Side-chain mutations in a minibinder against an arabinose repressor

The starting design is a helical minibinder of 94 residues, modelled with helices 1 and 3 against the arabinose metabolism transcriptional repressor of Agathobacter. All structures and binding outcomes here are computed, with no experiment behind them.

Target, possibly one domain of the protein: MNEILNQEKSIYIQISEMIENDILRDVLLEDERVPSTNELAKLYAINPSTAAKGINILVDAGILYKKRGIGMFVSDGAKEVIRTKRKARFC

Starting design: SPEDERALRETVRRRAERAREQVEEYFARGGITEEERRVARELIREILAGKLGPRKSLLAIYLMRRALVAGDLAALEATYESFKEAVREEARRQ

Predicted structure:
Amino acid sequence: MNEILNQEKSIYIQISEMIENDILRDVLLEDERVPSTNELAKLYAINPSTAAKGINILVDAGILYKKRGIGMFVSDGAKEVIRTKRKARFC
Amino acid sequence: SPEDERALRETVRRRAERAREQVEEYFARGGITEEERRVARELIREILAGKLGPRKSLLAIYLMRRALVAGDLAALEATYESFKEAVREEARRQ
């Protein structure tokens, strides 16, 4: 299952938005493991550093959190963080 | 590390069992078709058989849930077939 990435946005932004949408749609639930940067890179045929940049946006925002050696996981309250961020963008 | 690997395998088991429950909930509410339910149940059984590493198993669970939420039987079938092919490839390496 490969989504065609839009060339009008930076790829790392599209990665971050795709993961946010997965959270909003309950594809990814709180405390669930998110695909790694390497897994995302292979899925979408992109540079691992580009996938990492997209993921790091979400970590920095508190939407995801890291467990060292295990992966990245959806933070408690992530949906609310996403909704607040998106609402501020369109007020 | 062996500790991290053990934690990931327990996570696979927990997520696969939760996914099994979710499939039945989706079906009971009319959110997925009988064929989607059948394919998802088969994939979950293959995941629980433990023939692939935990990271590939967690990725399969993620892709399965995306397909189920989207109502995309073709994506669900592709995920199942890709998982089975990965199992066959792993068996050939051993």
């Amino acid at each position: 299952m490969n989504e065609i990435l839009n060339q009008e946005k930076s790829i790392y932004i599209q990665i971050s938005e795709m993961i946010e949408n997965d959270i909003l749609r309950d594809v990814l639930l709180e405390d669930e493991r998110v695909p790694s940067t390497n897994e995302l890179a292979k899925l979408y045929a992109i540079n691992p550093s580009t996938a990492a940049k997209g993921i790091n946006i979400l970590v920095d925002a508190g939407i995801l959190y890291k467990k060292r050696g295990i992966g990245m996981f959806v933070s408690d309250g992530a949906k609310e963080v996403i909704r607040t961020k998106r609402k501020a963008r369109f007020c | 590390s062996p500790e991290d690997e053990r934690a990931l395998r327990e996570t696979v088991r927990r997520r696969a069992e939760r996914a099994r429950e979710q499939v039945e909930e989706y079906f009971a509410r009319g959110g997925i078709t009988e064929e989607e339910r059948r394919v998802a149940r088969e994939l979950i059984r293959e995941i629980l058989a433990g023939k692939l590493g935990p990271r590939k198993s967690l990725l399969a669970i993620y892709l399965m849930r995306r397909a189920l939420v989207a109502g995309d039987l073709a994506a669900l079938e592709a995920t199942y077939e890709s998982f089975k092919e990965a199992v066959r490839e792993e068996a050939r390496r051993q």

On binder helix 3, Y62 and R66 meet at target D22, R65 pairs with target E32, and L59 and L63 rest on target P35 and L43. Helix 1 brings D4 and L8 to target I70, on a strand, and R15 to the target loop holding D31 and E32. Each step mutates the parent sequence, meaning the best design so far, and is compared with it.

Step 1. What does R66N, on helix 3, do?
Result: Predicted affinity falls sharply, and no reliable complex is modelled. Arginine forms salt bridges with target E3 and D22, hydrogen-bonds to target Y44 and lies against target V27. Asparagine is neutral and probably too short to span these partners.

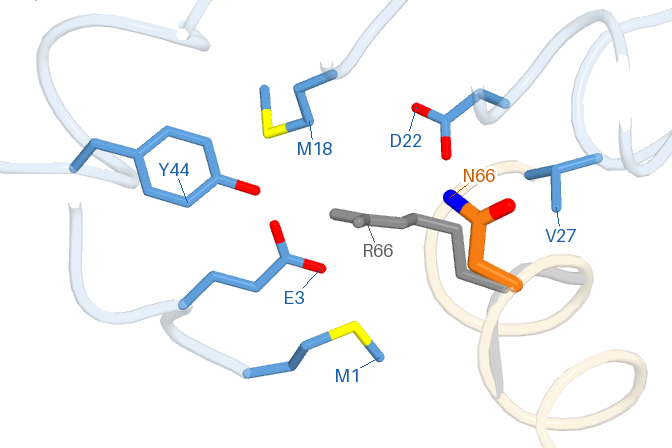
R66N overlaid on the parent's pose near target E3, D22 and Y44, with the old side chain gray, the new one orange and target residues blue. Throughout, dashed lines are the polar contacts of just the one model drawn; the discussion ignores those that don't recur across predictions.

Step 2. How does R66Y fare?
Result: This mutation is expected to hurt badly, again leaving no dependable placement. Tyrosine reaches farther than asparagine, but a rigid, uncharged ring seems a poor substitute for a flexible cation beside target E3 and D22. R66 stays.

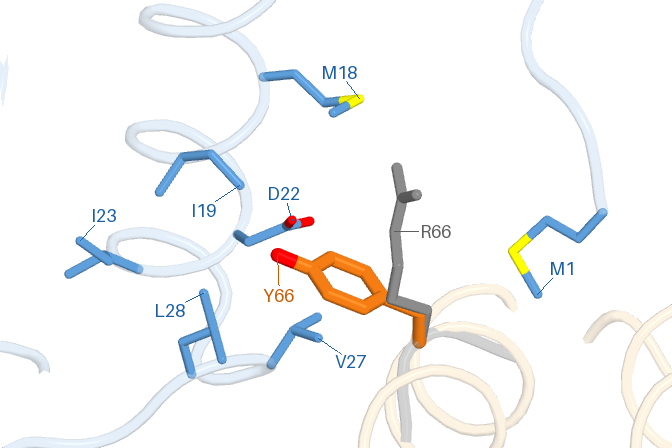
R66Y overlaid on the parent's pose near target M18, D22 and V27.

Step 3. What follows from D4V, on helix 1?
Result: Computed binding holds about level, so D4 stays. Aspartate rests on target I70, whereas valine only grazes target G69, and binder R66 loses its packing against target D22. A hydrophobic side chain offers no evident advantage here.

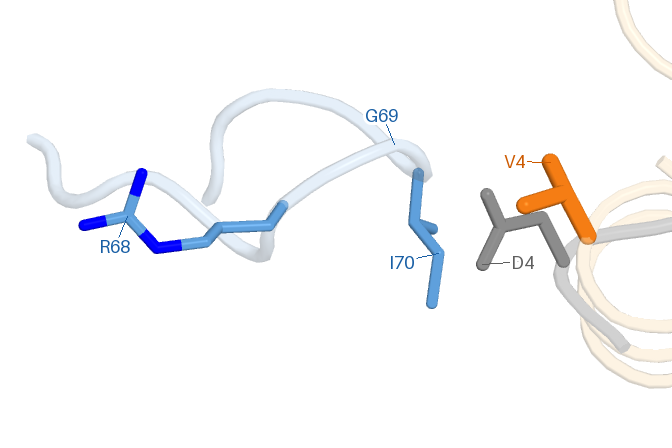
D4V beside target R68, G69 and I70.

Step 4. What is the effect of R65K, on helix 3?
Result: Predicted affinity rises greatly, and this variant becomes the parent sequence. Lysine keeps the salt bridge to target E32 and the packing against target V27, and adds a hydrogen bond to that valine's backbone. Binder V69 gains contact with target R25, while binder R15 loses its bond to the backbone of target D31. The smaller charged group may fit this loop more closely.

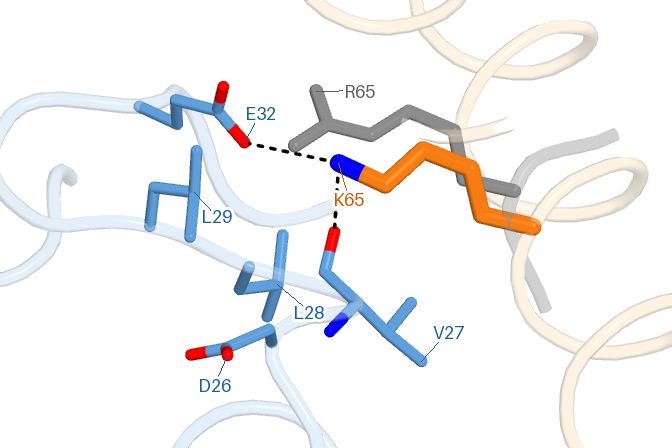
R65K beside target D26, V27 and E32.

Step 5. How does Y62F, on helix 3, compare?
Result: Computed binding goes down, and Y62 stays. Phenylalanine still sits against target D22, V27, L28 and P35, but cannot hydrogen-bond to D22. Binder R66 also loses packing against target M18 and D22. The hydroxyl therefore appears to contribute beyond the ring itself.

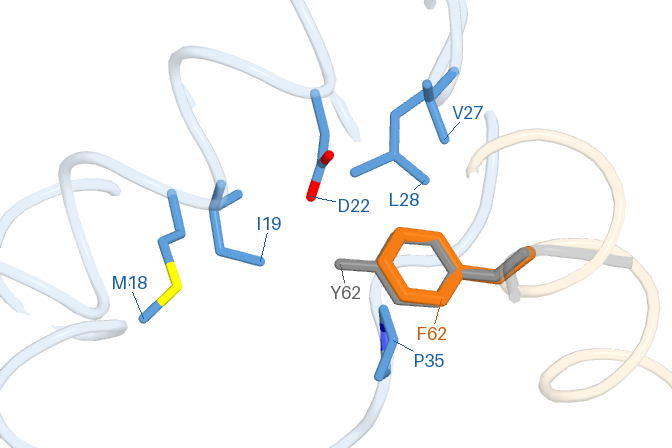
Y62F among target D22, V27, L28 and P35.

Step 6. What happens with R66Q?
Result: The mutation is expected to hurt and is not kept. Glutamine hydrogen-bonds to target D22 but gives up the salt bridge, the bond to target Y44 and arginine's packing. Binder R55 also loses its bond to the backbone of target G69. A flexible amide seems to replace only part of what arginine supplies.

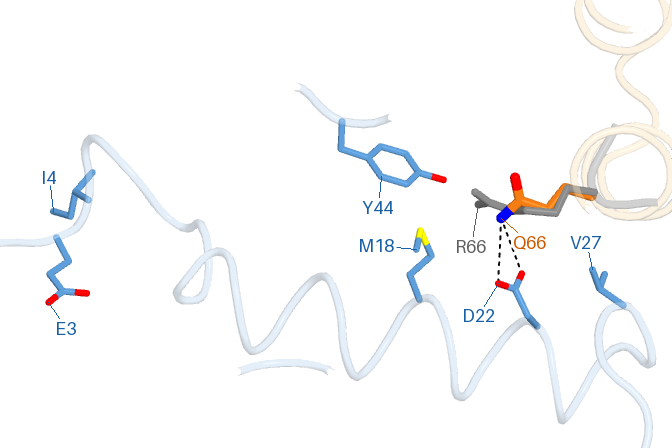
R66Q near target M18, D22, V27 and Y44.

Step 7. What does Y62K do?
Result: Predicted affinity drops steeply, and the binder cannot be placed with confidence. Lysine could in principle pair with target D22, but it lacks the ring that covers target V27, L28 and P35, which is probably the larger loss.

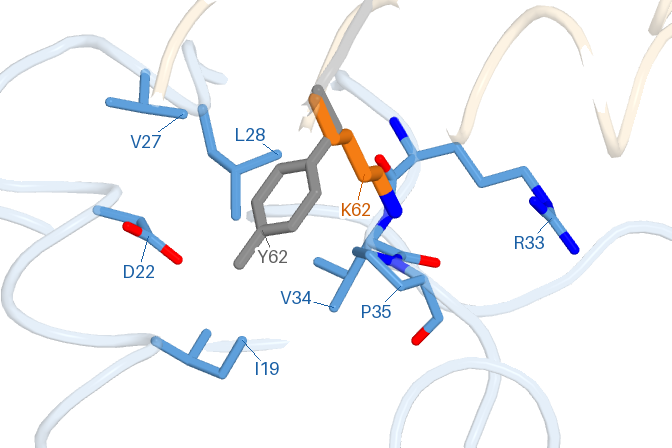
Y62K overlaid on the parent's pose near target D22, L28 and P35.

Step 8. How does A7V, on helix 1, fare?
Result: Computed binding goes up, and V7 joins K65 in the parent sequence. Alanine has no lasting contact with the target, while valine reaches target I70. Its extra methyl groups plausibly extend the hydrophobic patch that binder L8 forms there.

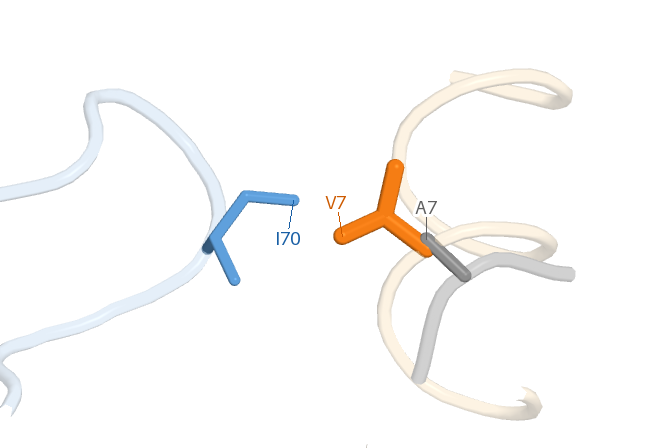
A7V beside target I70.

Step 9. What comes of V7F?
Result: Predicted affinity is essentially unchanged, so V7 stays. Phenylalanine keeps target I70 and also touches target K67 and F73, while binder R15 loses a hydrogen bond to the backbone of target V27. Wider contact brings no net gain, perhaps because these changes offset each other.

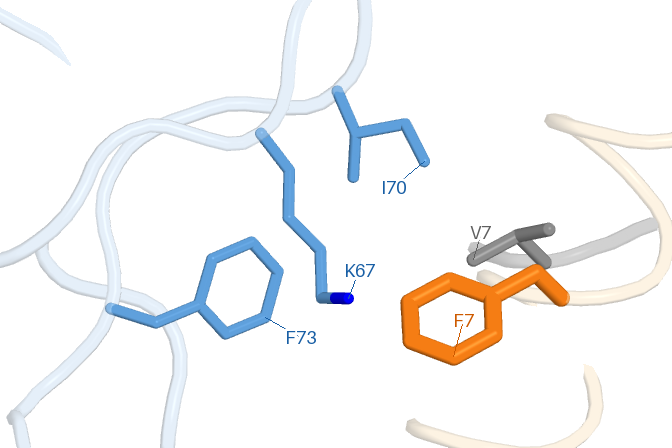
V7F beside target K67, I70 and F73.

Step 10. What does Y62K do with V7 in place?
Result: Computed binding again falls a long way, with no trustworthy model of the complex. The added contact on helix 1 apparently cannot make up for losing tyrosine's packing and its bond to target D22.

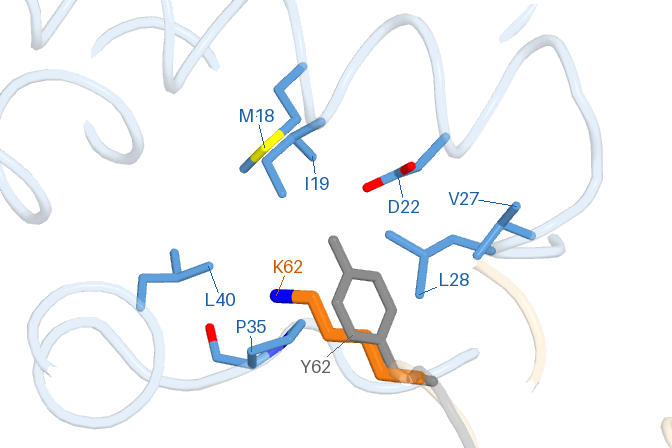
Y62K overlaid on the parent's pose near target D22, V27 and P35.

Step 11. How does Y62W compare?
Result: Predicted affinity falls, and tyrosine stays. Tryptophan still hydrogen-bonds to target D22 and touches target L28 and P35, but trades packing on target D22 and V27 for target M18, L40 and L43. Binder R55, L59 and L63 lose contacts with target G69, E39 and L43, respectively. Binder D4 gains target G69, and binder R18 gains a salt bridge to target E32. The larger ring may unsettle helix 3 more than these gains repay.

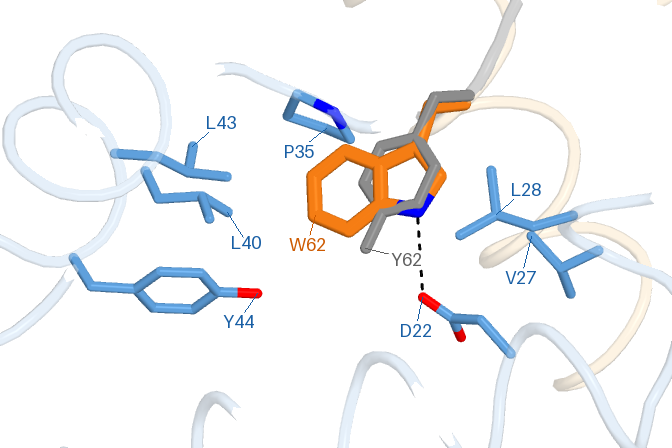
Y62W among target D22, L28, P35, L40 and L43.

Step 12. What is the effect of D4E?
Result: It is expected to make little difference and is not kept. Glutamate preserves the charge and the contact with target I70, and also reaches target G69, a contact that seems to be worth little.

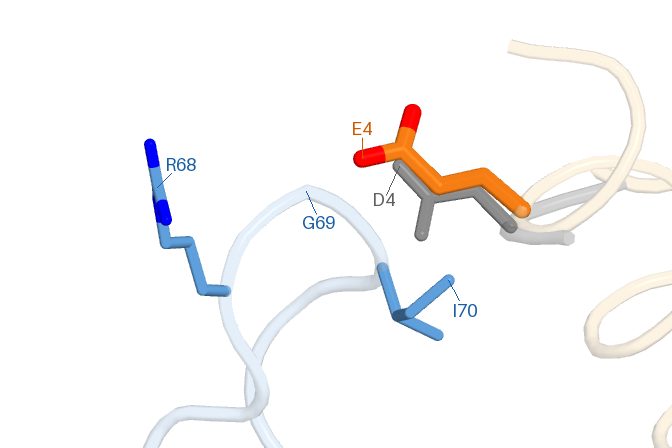
D4E beside target R68, G69 and I70.

Step 13. What happens with Y62Q?
Result: This mutation is expected to hurt severely, and no convincing bound arrangement emerges. Glutamine could donate a hydrogen bond to target D22, but like lysine it has no ring. The milder losses with phenylalanine and tryptophan suggest that aromatic packing matters most here.

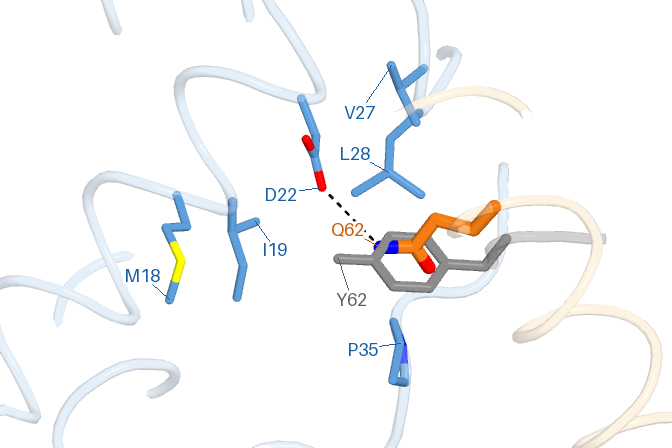
Y62Q overlaid on the parent's pose near target D22, V27, L28 and P35.

Step 14. How does V7Y fare?
Result: Computed binding barely moves, and valine stays. Tyrosine retains target I70 and adds packing and a hydrogen bond to target K67, while binder K65 loses a bond to the backbone of target D26. Valine, phenylalanine and tyrosine all reach target I70, which may be all this position needs.

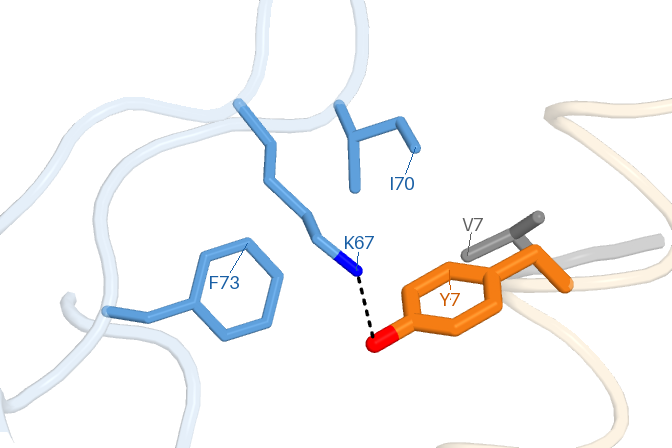
V7Y beside target K67, I70 and F73.

Step 15. What follows from D4T?
Result: Predicted affinity stays about the same, and the parent sequence stands. Threonine rests on target I70 just as aspartate does, suggesting that the negative charge here is dispensable.

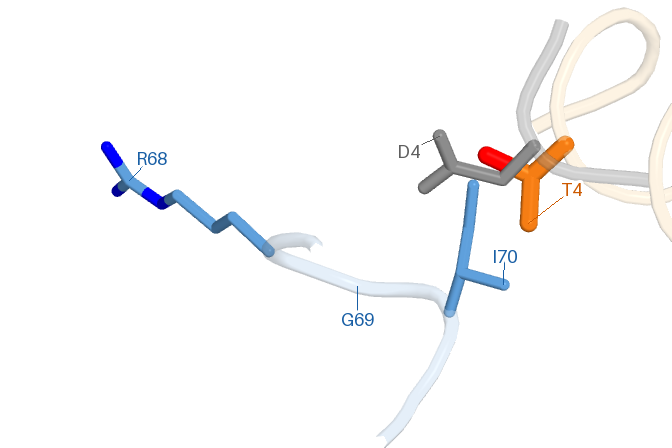
D4T beside target R68, G69 and I70.

Step 16. What does R15Q, on helix 1, do?
Result: It is expected to help, and Q15 enters the parent sequence. Glutamine gives up arginine's salt bridge to target E32 and its bond to the backbone of target V27, but still lies against E32 and bonds to the backbone of target R33. Binder T11 now meets target F73 and binder R14 bonds to the backbone of target D31, although binder K65 loses its bond to target D26. A smaller, neutral residue may let helix 1 settle better.

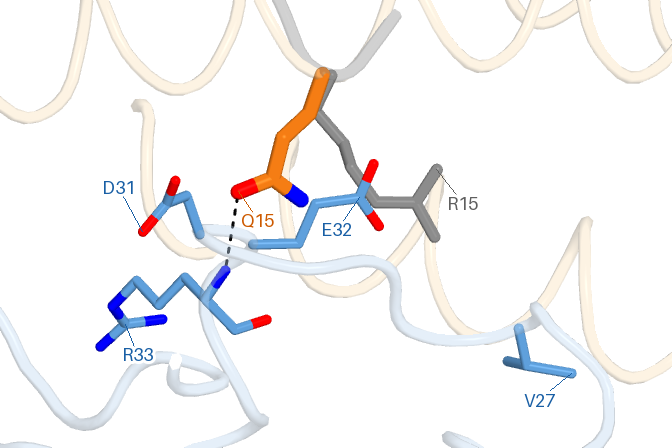
R15Q near target V27, D31, E32 and R33.

Step 17. How does Q15M compare?
Result: Computed binding is about equal, so Q15 stays. Methionine lies against target E32 and R33 without the backbone hydrogen bond. The preceding gain may thus owe more to replacing arginine than to forming that bond.

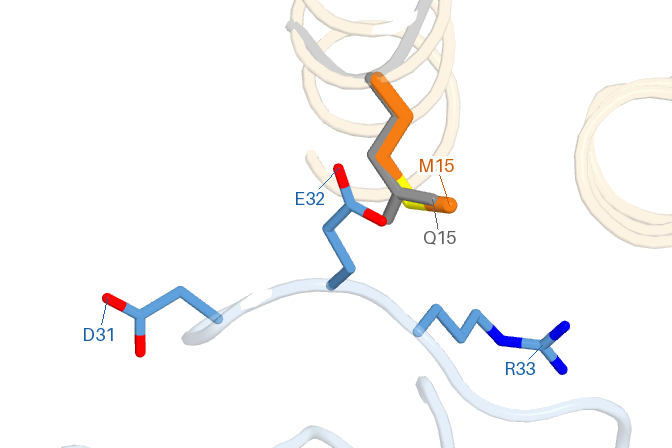
Q15M beside target D31, E32 and R33.

Step 18. What comes of Y26D, on helix 1?
Result: Predicted affinity hardly changes, and the mutation is not kept. Tyrosine only brushes target R25 and D26, and aspartate makes no persistent contact, consistent with a position at the edge of the interface.

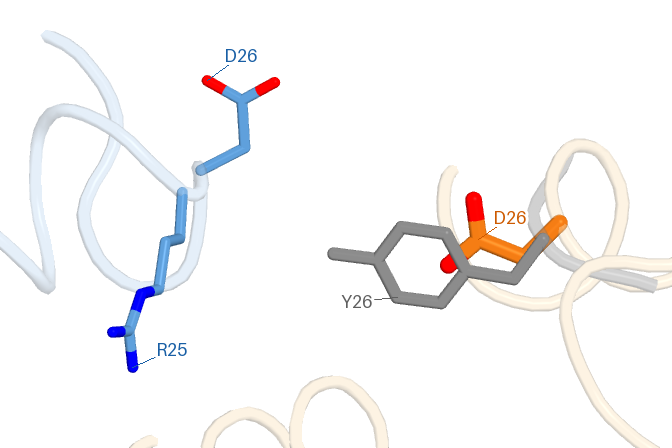
Binder Y26D near target R25 and D26.

The best design carries A7V+R15Q+R65K. Its interface is modelled with confidence, and its predicted binding is far better than that of the start.

Final design: SPEDERVLRETVRRQAERAREQVEEYFARGGITEEERRVARELIREILAGKLGPRKSLLAIYLMKRALVAGDLAALEATYESFKEAVREEARRQ

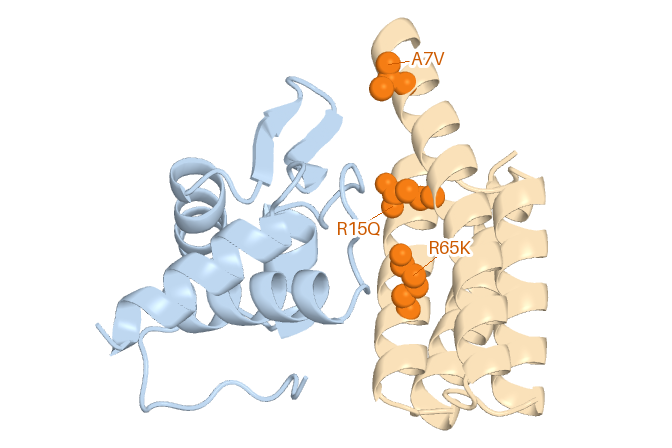
The final complex, with the target pale blue, the binder pale orange and side chains that differ from the start as orange spheres.

The predictions favor a binder anchored by helix 3. Position 62 does best with tyrosine, whose ring covers target V27, L28 and P35 while its hydroxyl bonds to target D22. Position 66 does best with arginine, reaching target E3, D22 and Y44. At position 65, lysine is strongly preferred to arginine, and it engages both target E32 and the backbone of target V27.

On helix 1, the predictions favor a side chain at position 7 that reaches target I70, for which valine suffices, and a neutral glutamine or methionine at position 15, against target E32 and R33. Binder positions 4 and 26 tolerate the mutations tried. The changes to avoid are neutral replacements for R66, especially asparagine and tyrosine, and any loss of the ring at Y62, where even other aromatic residues lower predicted affinity.